# Edits to a minibinder against LptA

The target is the lipopolysaccharide export system protein LptA from Gammaproteobacteria.

Target sequence: MPMPRSAFRRLFGVALLCIAPTTIALESDRKQPIYIDADRVELDEAKGLNTYSGSVVVVQGTMQINADRLVIHTADRKPTRYVATGTPARYKQQPNPDEGDVVGTGNTIEYRVSEKKLYLRGDAHITRQGDVFQGDRLVYDTARDLVSGSGGQGGRIRMIIQPQDSEQ

Starting binder sequence: NGVYPLGPRSFEEQLPEGADEEEAEAQYRQNLENLREVFAARRERAGDTEESREQLRRFEEETRRGYEEWLRRRRQ

This is the structural model for those sequences.
């Protein structure tokens, strides 16, 4: 049976890459629905607190959070602040389709919606485009795709550049 | 227990201003993918139950209904 075995993935009409560039994926994610899986939830509208506990998973577009506990602060039924805690809590997002994920871990990860910033505290690590950042307190600016250390006494950042072991 | 939605209530709120039908279809597919990802994580953790499958179907139908309603309004 001589079938030429070329690896054709015949996906015709492949839309051809009509990817509209530069819709920043981080901004697009913010408009998308948030889905939260947890063992337990407590909704306290009078206090503006939604508390999720037990193997929490959050998905919003390309963004994902894994934690033991999540508290979402709301005002007028809109999220204003997310506080995830875990051992560690983990955040992942793809800021650009052509780039790898940004991954962050820490004992606490706080996202402040109006600032568009993630604050990672307690053995914090961020990996971005292969670079590793470590510190007691790290800040990821999601609007600018920038990692920095938070202020305050003792906030130091260590950058660890991993050797590119892609070899030939 | 279960999957809890939060955020924009209508399909229109999820789209950029002036979105066309191609953009809306892409958003709809992304919404389904995200739903299936969350429920896959739930199956890994808590097993594949009929209750979980029914919940996924309800969310998928709500998602489809919002998309189809947006299409209907635009095509008037």
């Amino acid at each position: 049976m001589p079938m030429p075995r070329s690896a054709f993935r015949r996906l015709f009409g492949v839309a051809l890459l009509c990817i509209a560039p530069t819709t920043i994926a981080l901004e697009s994610d913010r408009k998308q629905p948030i889905y939260i899986d947890a063992d337990r939830v407590e909704l306290d509208e009078a206090k503006g607190l939604n508390t999720y506990s037990g193997s929490v998973v959050v998905v919003q577009g390309t963004m994902q959070i894994n934690a033991d506990r999540l508290v979402i602060h709301t005002a007028d039924r809109k999220p204003t602040r997310y506080v995830a805690t875990g051992t560690p809590a983990r955040y992942k997002q793809q800021p650009n389709p052509d780039e790898g994920d940004v991954v962050g871990t820490g004992n606490t990860i706080e996202y402040r919606v109006s600032e568009k910033k993630l604050y990672l505290r307690g053995d914090a690590h961020i990996t971005r485009q292969g670079d590793v950042f470590q510190g007691d307190r790290l800040v990821y600016d999601t609007a600018r795709d920038l990692v920095s250390g938070s202020g305050g006494q003792g906030g130091r950042i260590r950058m660890i550049i991993q050797p590119q072991d892609s070899e030939q | 227990n279960g999957v809890y939605p939060l955020g924009p209530r209508s399909f229109e709120e999820q789209l950029p201003e002036g979105a066309d039908e191609e953009e809306a279809e892409a958003q709809y597919r992304q919404n389904l993918e995200n739903l299936r990802e969350v429920f896959a994580a739930r199956r890994e953790r808590a097993g594949d139950t009929e209750e979980s499958r029914e919940q996924l179907r309800r969310f998928e139908e709500e998602t489809r209904r919002g998309y189809e309603e947006w299409l209907r309004r635009r095509r008037q």

All structures and binding outcomes here are computer predictions, not measurements.

## The binder's loop and the target's Gln32 and Pro33

The first variant makes the edits Q14N, Q27E and N31G in the starting binder, which is the reference until a variant outranks it. Binder Gln14, in a loop, and Asn31, in the first helix, both rest on target Pro33, while Gln27 in that helix grazes target Gln32. The variant ranks worse. It cannot be placed on the target with confidence, so contacts offer no explanation, although glycine may destabilize the helix.

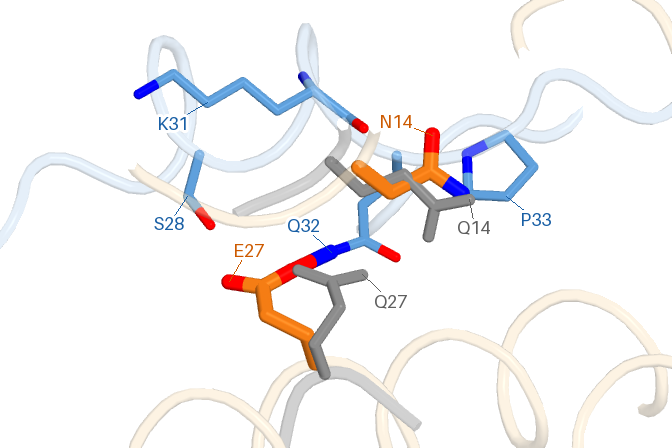
Q14N and Q27E near target Ser28, Lys31, Gln32 and Pro33, with old side chains in gray, new ones in orange and target residues in blue. The close-ups each come from a single predicted structure, whose polar contacts are dashed; a bond that most other predictions lack is treated as absent in the text.

The next variant combines L15Q, N31R and E37N. Besides binder Asn31 on target Pro33, this affects light contacts from loop residue Leu15 to target Lys31 and from helix residue Glu37 to target Gln64. It comes out behind in the prediction, again with no reliable placement. Both variants replace binder Asn31, which suggests that it matters, but neither isolates it.

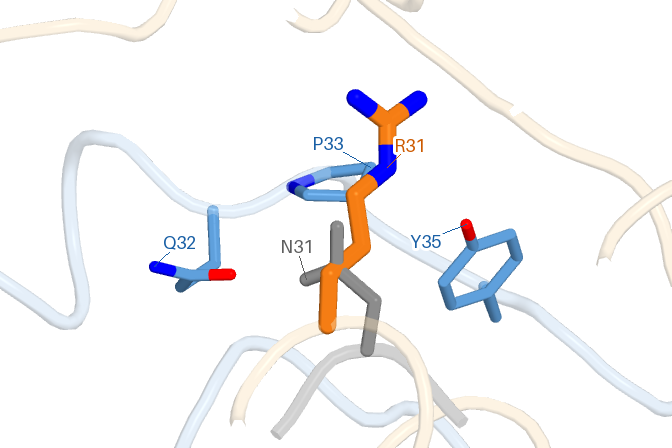
N31R beside target Gln32, Pro33 and Tyr35.

Q14I alone replaces the loop glutamine that lies against target Pro33. This variant ranks far better and becomes the reference. Ile14 keeps the proline contact, while binder Phe59 gains contact with target Tyr35 and binder Pro8 loses its packing on target Gln32. A branched, nonpolar side chain probably suits the proline's hydrocarbon ring better than a polar amide does.

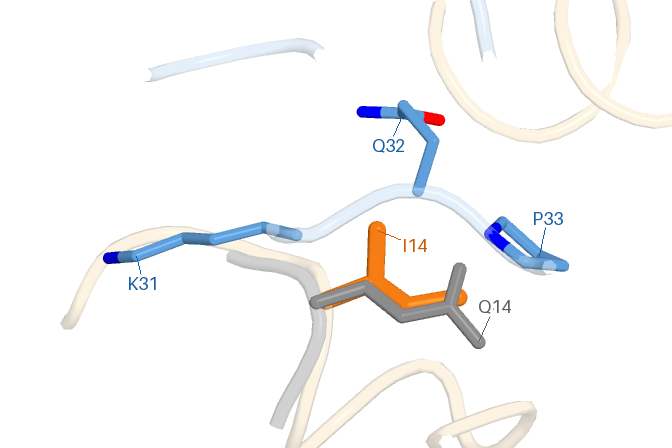
Q14I with target Lys31, Gln32 and Pro33.

## The paired strand and the helix alongside it

N1F, L35I and R45E are made together. Binder Asn1, in the strand, pairs its backbone with target Asp39, and helix residue Leu35 sits on target Tyr35. Farther along the helix, Arg45 forms salt bridges with target Asp37 and Asp39 and contacts target Ser55. The prediction puts this variant far behind.

Phe1 lies against target Asp39 without the backbone bond, and Ile35 still meets target Tyr35. Glu45 hydrogen-bonds to target Ser55 but has no salt bridges, and binder Pro5 and Leu6 lose some packing. A negative charge beside two aspartates is a plausible cause, though the other edits may contribute.

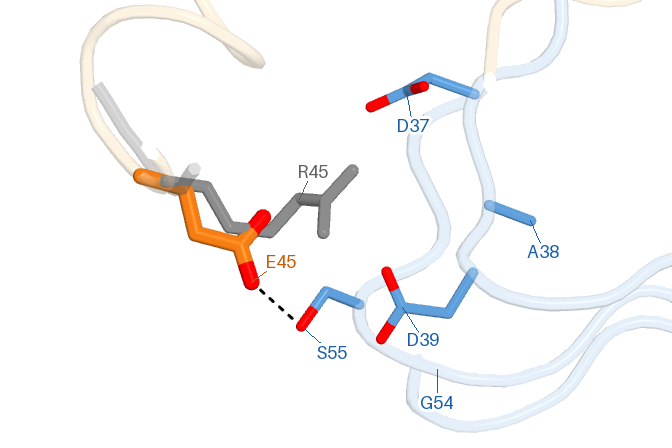
R45E among target Asp37, Asp39 and Ser55.

Another variant carries L6A, N34K and R42Q. Binder Leu6 pairs its backbone with target Ile34 and nestles against target Ile34, Ile36, Ile72 and Pro79. On the binder's helix, Asn34 brushes target Gln32, Val59 and Gly61, and Arg42 forms a salt bridge with target Asp37. The combination ranks worse.

Ala6 keeps the backbone bond but reaches only target Ile34, and Gln42 touches target Asp37 without a charge pair. Lys34 settles on target Val59 and Gly61, bonding to the glycine's backbone. Reduced nonpolar packing or the missing salt bridge may outweigh that gain.

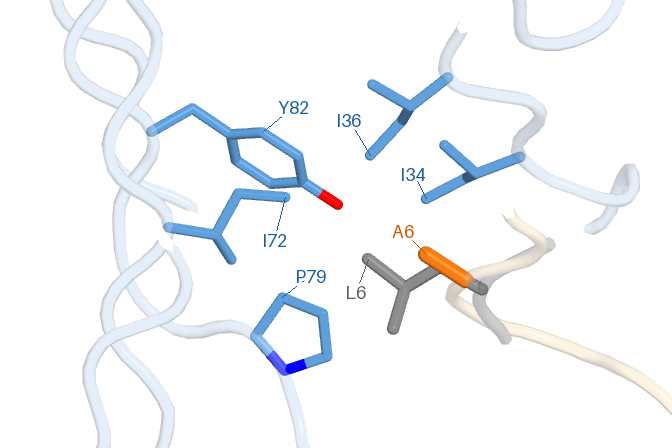
L6A facing target Ile34, Ile36, Ile72 and Pro79.

Q27F replaces a helix glutamine that hydrogen-bonds to target Gln32 in the reference. The variant comes out behind. Phe27 leans on target Lys31 and bonds to target Gln32 only through backbone, while binder Gln30 and Asn31 add contacts. These additions apparently do not make up for the glutamine's polar side chain.

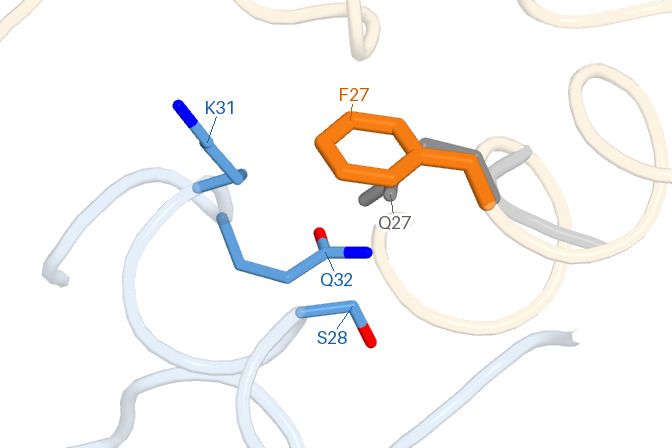
Q27F near target Ser28, Lys31 and Gln32, with the old binder superimposed on the new pose.

N1Q lengthens the strand residue whose backbone pairs with target Asp39. It ranks worse than the reference. Gln1 retains that bond and adds packing on the same aspartate, so the contacts do not explain the result.

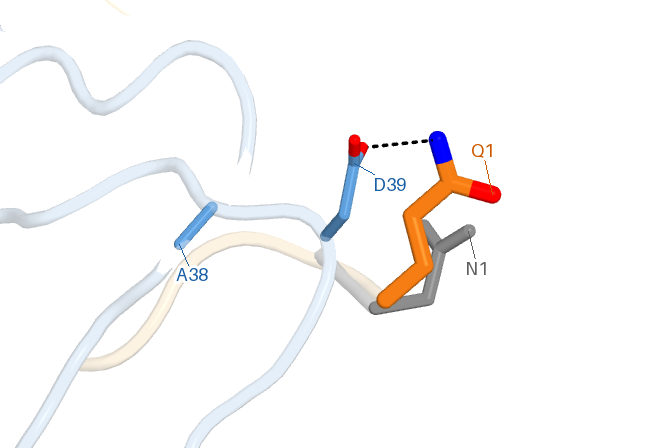
N1Q next to target Ala38 and Asp39.

## Around the target's Pro33, Tyr35 and Val59

P8Q, I14M and N34S alter the loop and helix together. Binder Pro8 skims target Pro33, binder Ile14 rests on it, and binder Asn34 lightly touches target Gln32, Val59 and Gly61. This variant falls far behind in the prediction. Gln8 has no consistent partner, Met14 stays on target Pro33, and Ser34 meets target Tyr35. Binder Arg9 and Glu37 gain contacts with target Lys31 and Lys92, respectively. Losing a rigid proline and a branched isoleucine may loosen the loop, but the edits cannot be separated here.

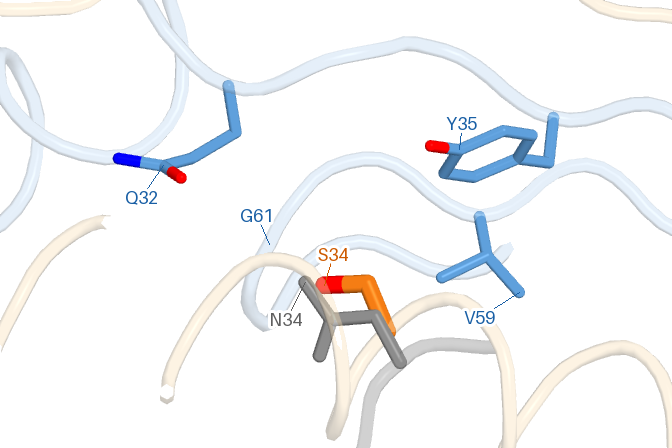
N34S with target Gln32, Tyr35, Val59 and Gly61.

P5I changes the strand proline that lies on target Tyr35. The variant comes out ahead and is carried forward as the reference. Ile5 holds the same contact, binder Asn1 gains a backbone bond with target Ala38, and binder Asn34 engages target Tyr35 and Gly61. Some packing by binder Val3 and Leu6 is lost. Isoleucine favors strand geometry more than proline does, which may improve the pairing.

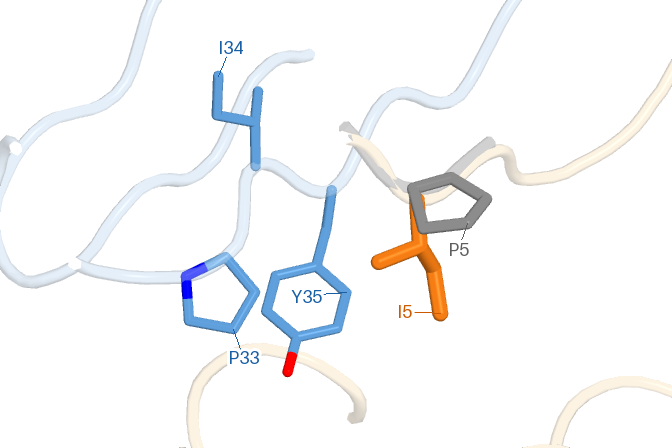
P5I alongside target Pro33, Ile34 and Tyr35.

V3Y puts an aromatic ring in place of the strand valine that contacts target Asp37. The result ranks worse. Tyr3 lies on target Tyr35 instead, and binder Asn1 loses its backbone bonds with target Ala38 and Asp39. The larger side chain may pull the end of the strand out of alignment.

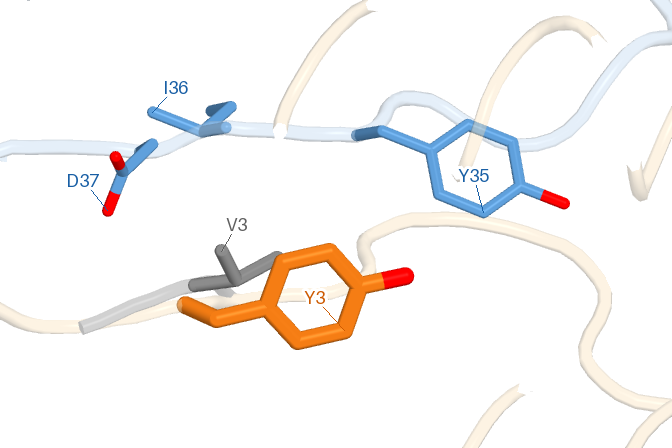
V3Y opposite target Tyr35, Ile36 and Asp37.

P8V replaces the loop proline, which rests against target Gln32 in the current reference. In the prediction, this edit comes out behind. Val8 makes only glancing contact with target Lys31 and Pro33. Proline may hold the loop in a useful shape, a reading that also fits the variant containing P8Q.

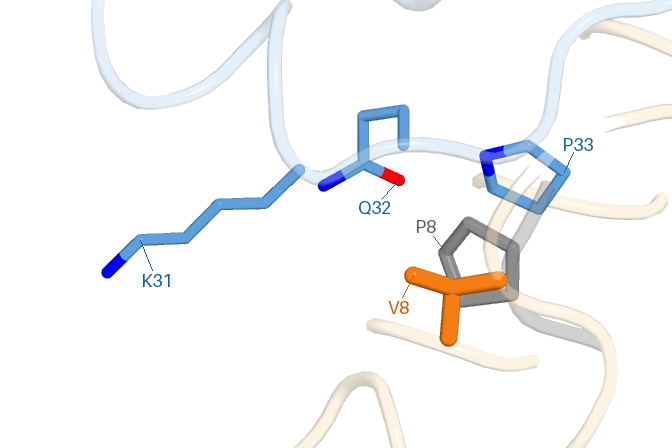
P8V near target Lys31, Gln32 and Pro33.

## The face and flanks of the binder's first helix

Q30S, N34S and E37S place serines on successive helical turns. Binder Gln30 grazes target Gln32 and Gly61, and binder Glu37 lies on target Val59. Between them, Asn34 contacts target Tyr35, Val59 and Gly61, with a hydrogen bond to the glycine's backbone. The variant ranks better, and all three edits enter the reference.

Ser34 keeps the contact with target Tyr35, while Ser30 and Ser37 only brush target Gln32 and Val59, respectively. Binder Arg42 loses packing on target Asp37, and binder Arg45 loses its salt bridge to target Asp39. The sparser contacts do not explain the gain, though smaller side chains may let the helix sit more comfortably.

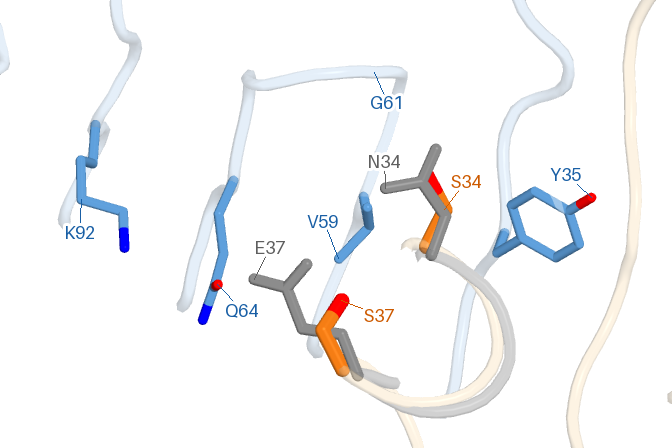
N34S and E37S near target Tyr35, Val59, Gly61, Gln64 and Lys92.

I5S, S30Y and L35Y follow as a group. Binder Ile5 and Leu35 both press on target Tyr35, and binder Ser30 just reaches target Gln32. This variant ranks far worse. Ser5 and the binder's new Tyr35 still contact target Tyr35, the latter adding a hydrogen bond, and Tyr30 reaches target Asp29 and Gly61. However, the binder shifts, and its Gly2 loses a backbone bond with target Ala38. Added bulk on the helix, a less nonpolar strand, or both may be responsible.

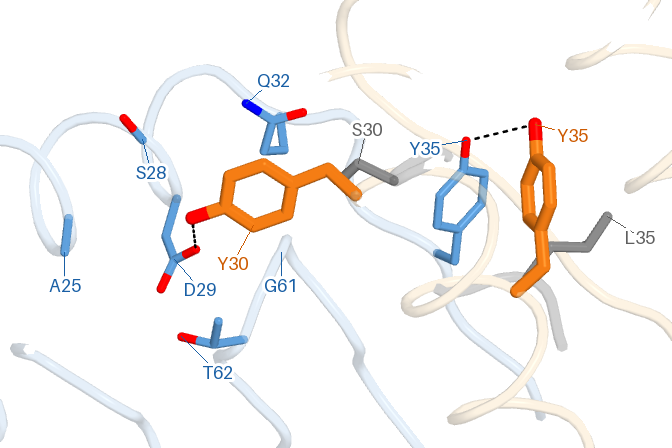
S30Y and L35Y with target Asp29, Gln32, Tyr35 and Gly61.

S37E restores the original glutamate where binder Ser37 skims target Val59. The reversal comes out behind. Glu37 lies against that valine again, and binder Arg42 and Arg45 recover their lost contacts, while binder Val38 loses contact with target Asp37. This suggests that E37S contributes to the serine variant's gain, although the contacts do not show why.

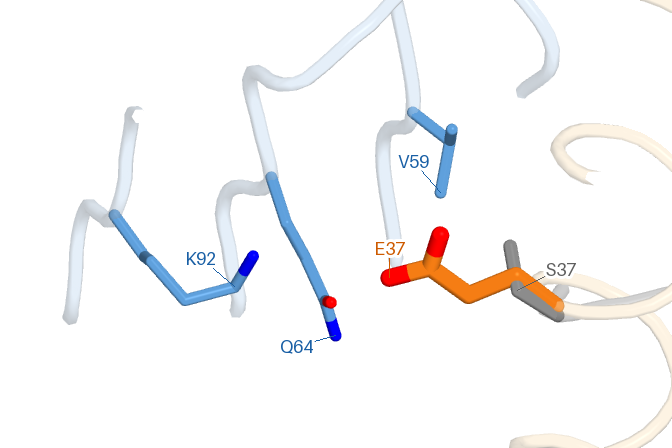
S37E beside target Val59, Gln64 and Lys92.

S30Q restores glutamine where binder Ser30 lightly touches target Gln32. The ranking is essentially unchanged, and the reference keeps serine. Gln30 makes fuller contact with target Gln32, which appears to count for little.

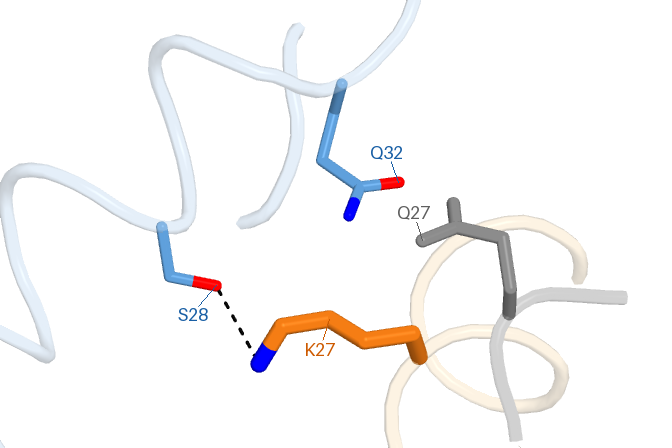
S30Q near target Asp29, Gln32 and Gly61.

Q27K puts a positive charge in place of the helix glutamine that hydrogen-bonds to target Gln32. The prediction places it far behind. Lys27 bonds to target Ser28 instead. Despite gains elsewhere on the helix, binder Gly2 loses its backbone bond with target Ala38, and binder Val38 leaves target Asp37. Together with Q27F, this suggests that the glutamine's bond helps position the binder.

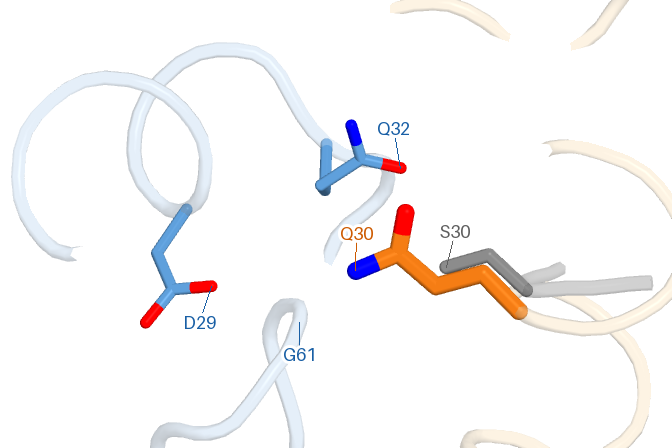
Q27K with target Ser28 and Gln32.

A26R lengthens a helix residue that has no lasting contact with the target. The variant comes out about level, so the reference retains alanine. Arg26 finds no regular partner either, consistent with a position outside the interface.

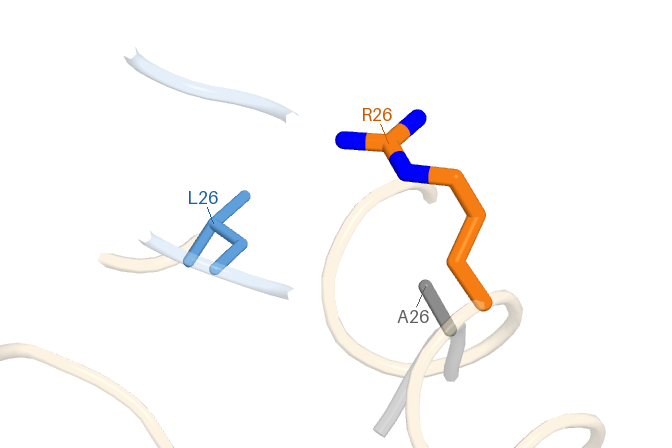
A26R and target Leu26.

V38F enlarges the helix valine that sits against target Tyr35, Asp37 and Val59. It ranks far worse. Phe38 keeps those partners and adds target Ile36, and a few other contacts appear. However, binder Gly2, Val3 and Gln27 lose their interactions with target Ala38, Asp37 and Gln32, respectively. The ring is probably too large for this site and displaces other parts of the interface.

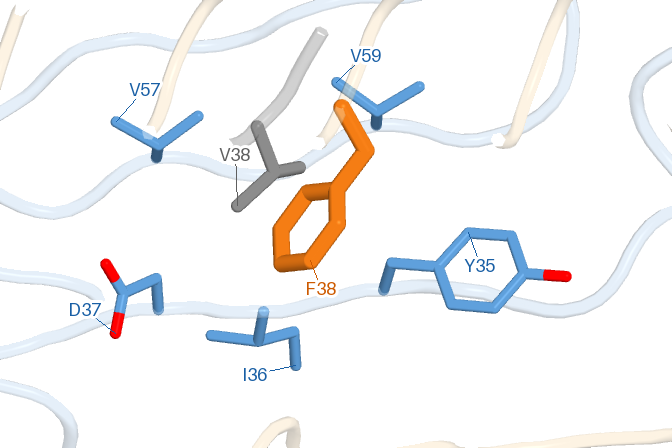
V38F against target Tyr35, Ile36, Asp37, Val57 and Val59.

## The whole interface

The best design is the reference carrying P5I, Q14I, Q30S, N34S and E37S. It ranks far better than the starting binder, and its interface is predicted with confidence.

Final binder sequence: NGVYILGPRSFEEILPEGADEEEAEAQYRSNLESLRSVFAARRERAGDTEESREQLRRFEEETRRGYEEWLRRRRQ

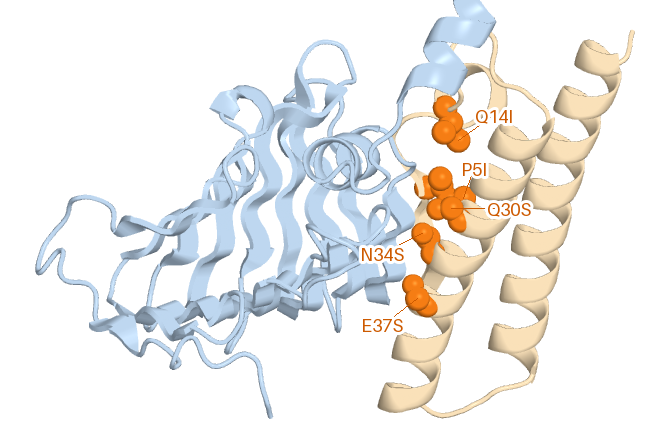
The final complex, with the target in pale blue, the binder in pale orange and side chains that differ from the start as orange spheres.

The predictions favor a binder strand that pairs with the target's backbone, through binder Asn1, Gly2, Tyr4 and Leu6 opposite target Asp39, Ala38, Ile36 and Ile34. Nonpolar packing supports this pairing, with binder Tyr4 on target Val41 and Tyr52 and binder Leu6 on target Ile34 and Ile36. The clearest gains come from isoleucine at binder position 14, against target Pro33, and at position 5, against target Tyr35. Proline is preferred at loop position 8.

On the binder's helix, the favored pattern is moderately sized nonpolar residues at 35 and 38 around target Tyr35, glutamine at 27 for target Gln32, and a small serine at 37. Binder Arg42 and Arg45 keep positive charge near target Asp37 and Asp39, though neither is tested alone. Binder position 30 accepts serine or glutamine, and position 26 accepts alanine or arginine.

The predictions disfavor aromatic rings at binder positions 3, 27 and 38, lysine at 27 and, less certainly, an acidic residue at 45. Extra side-chain contacts are generally a poor trade when they come at the cost of backbone pairing along the strand.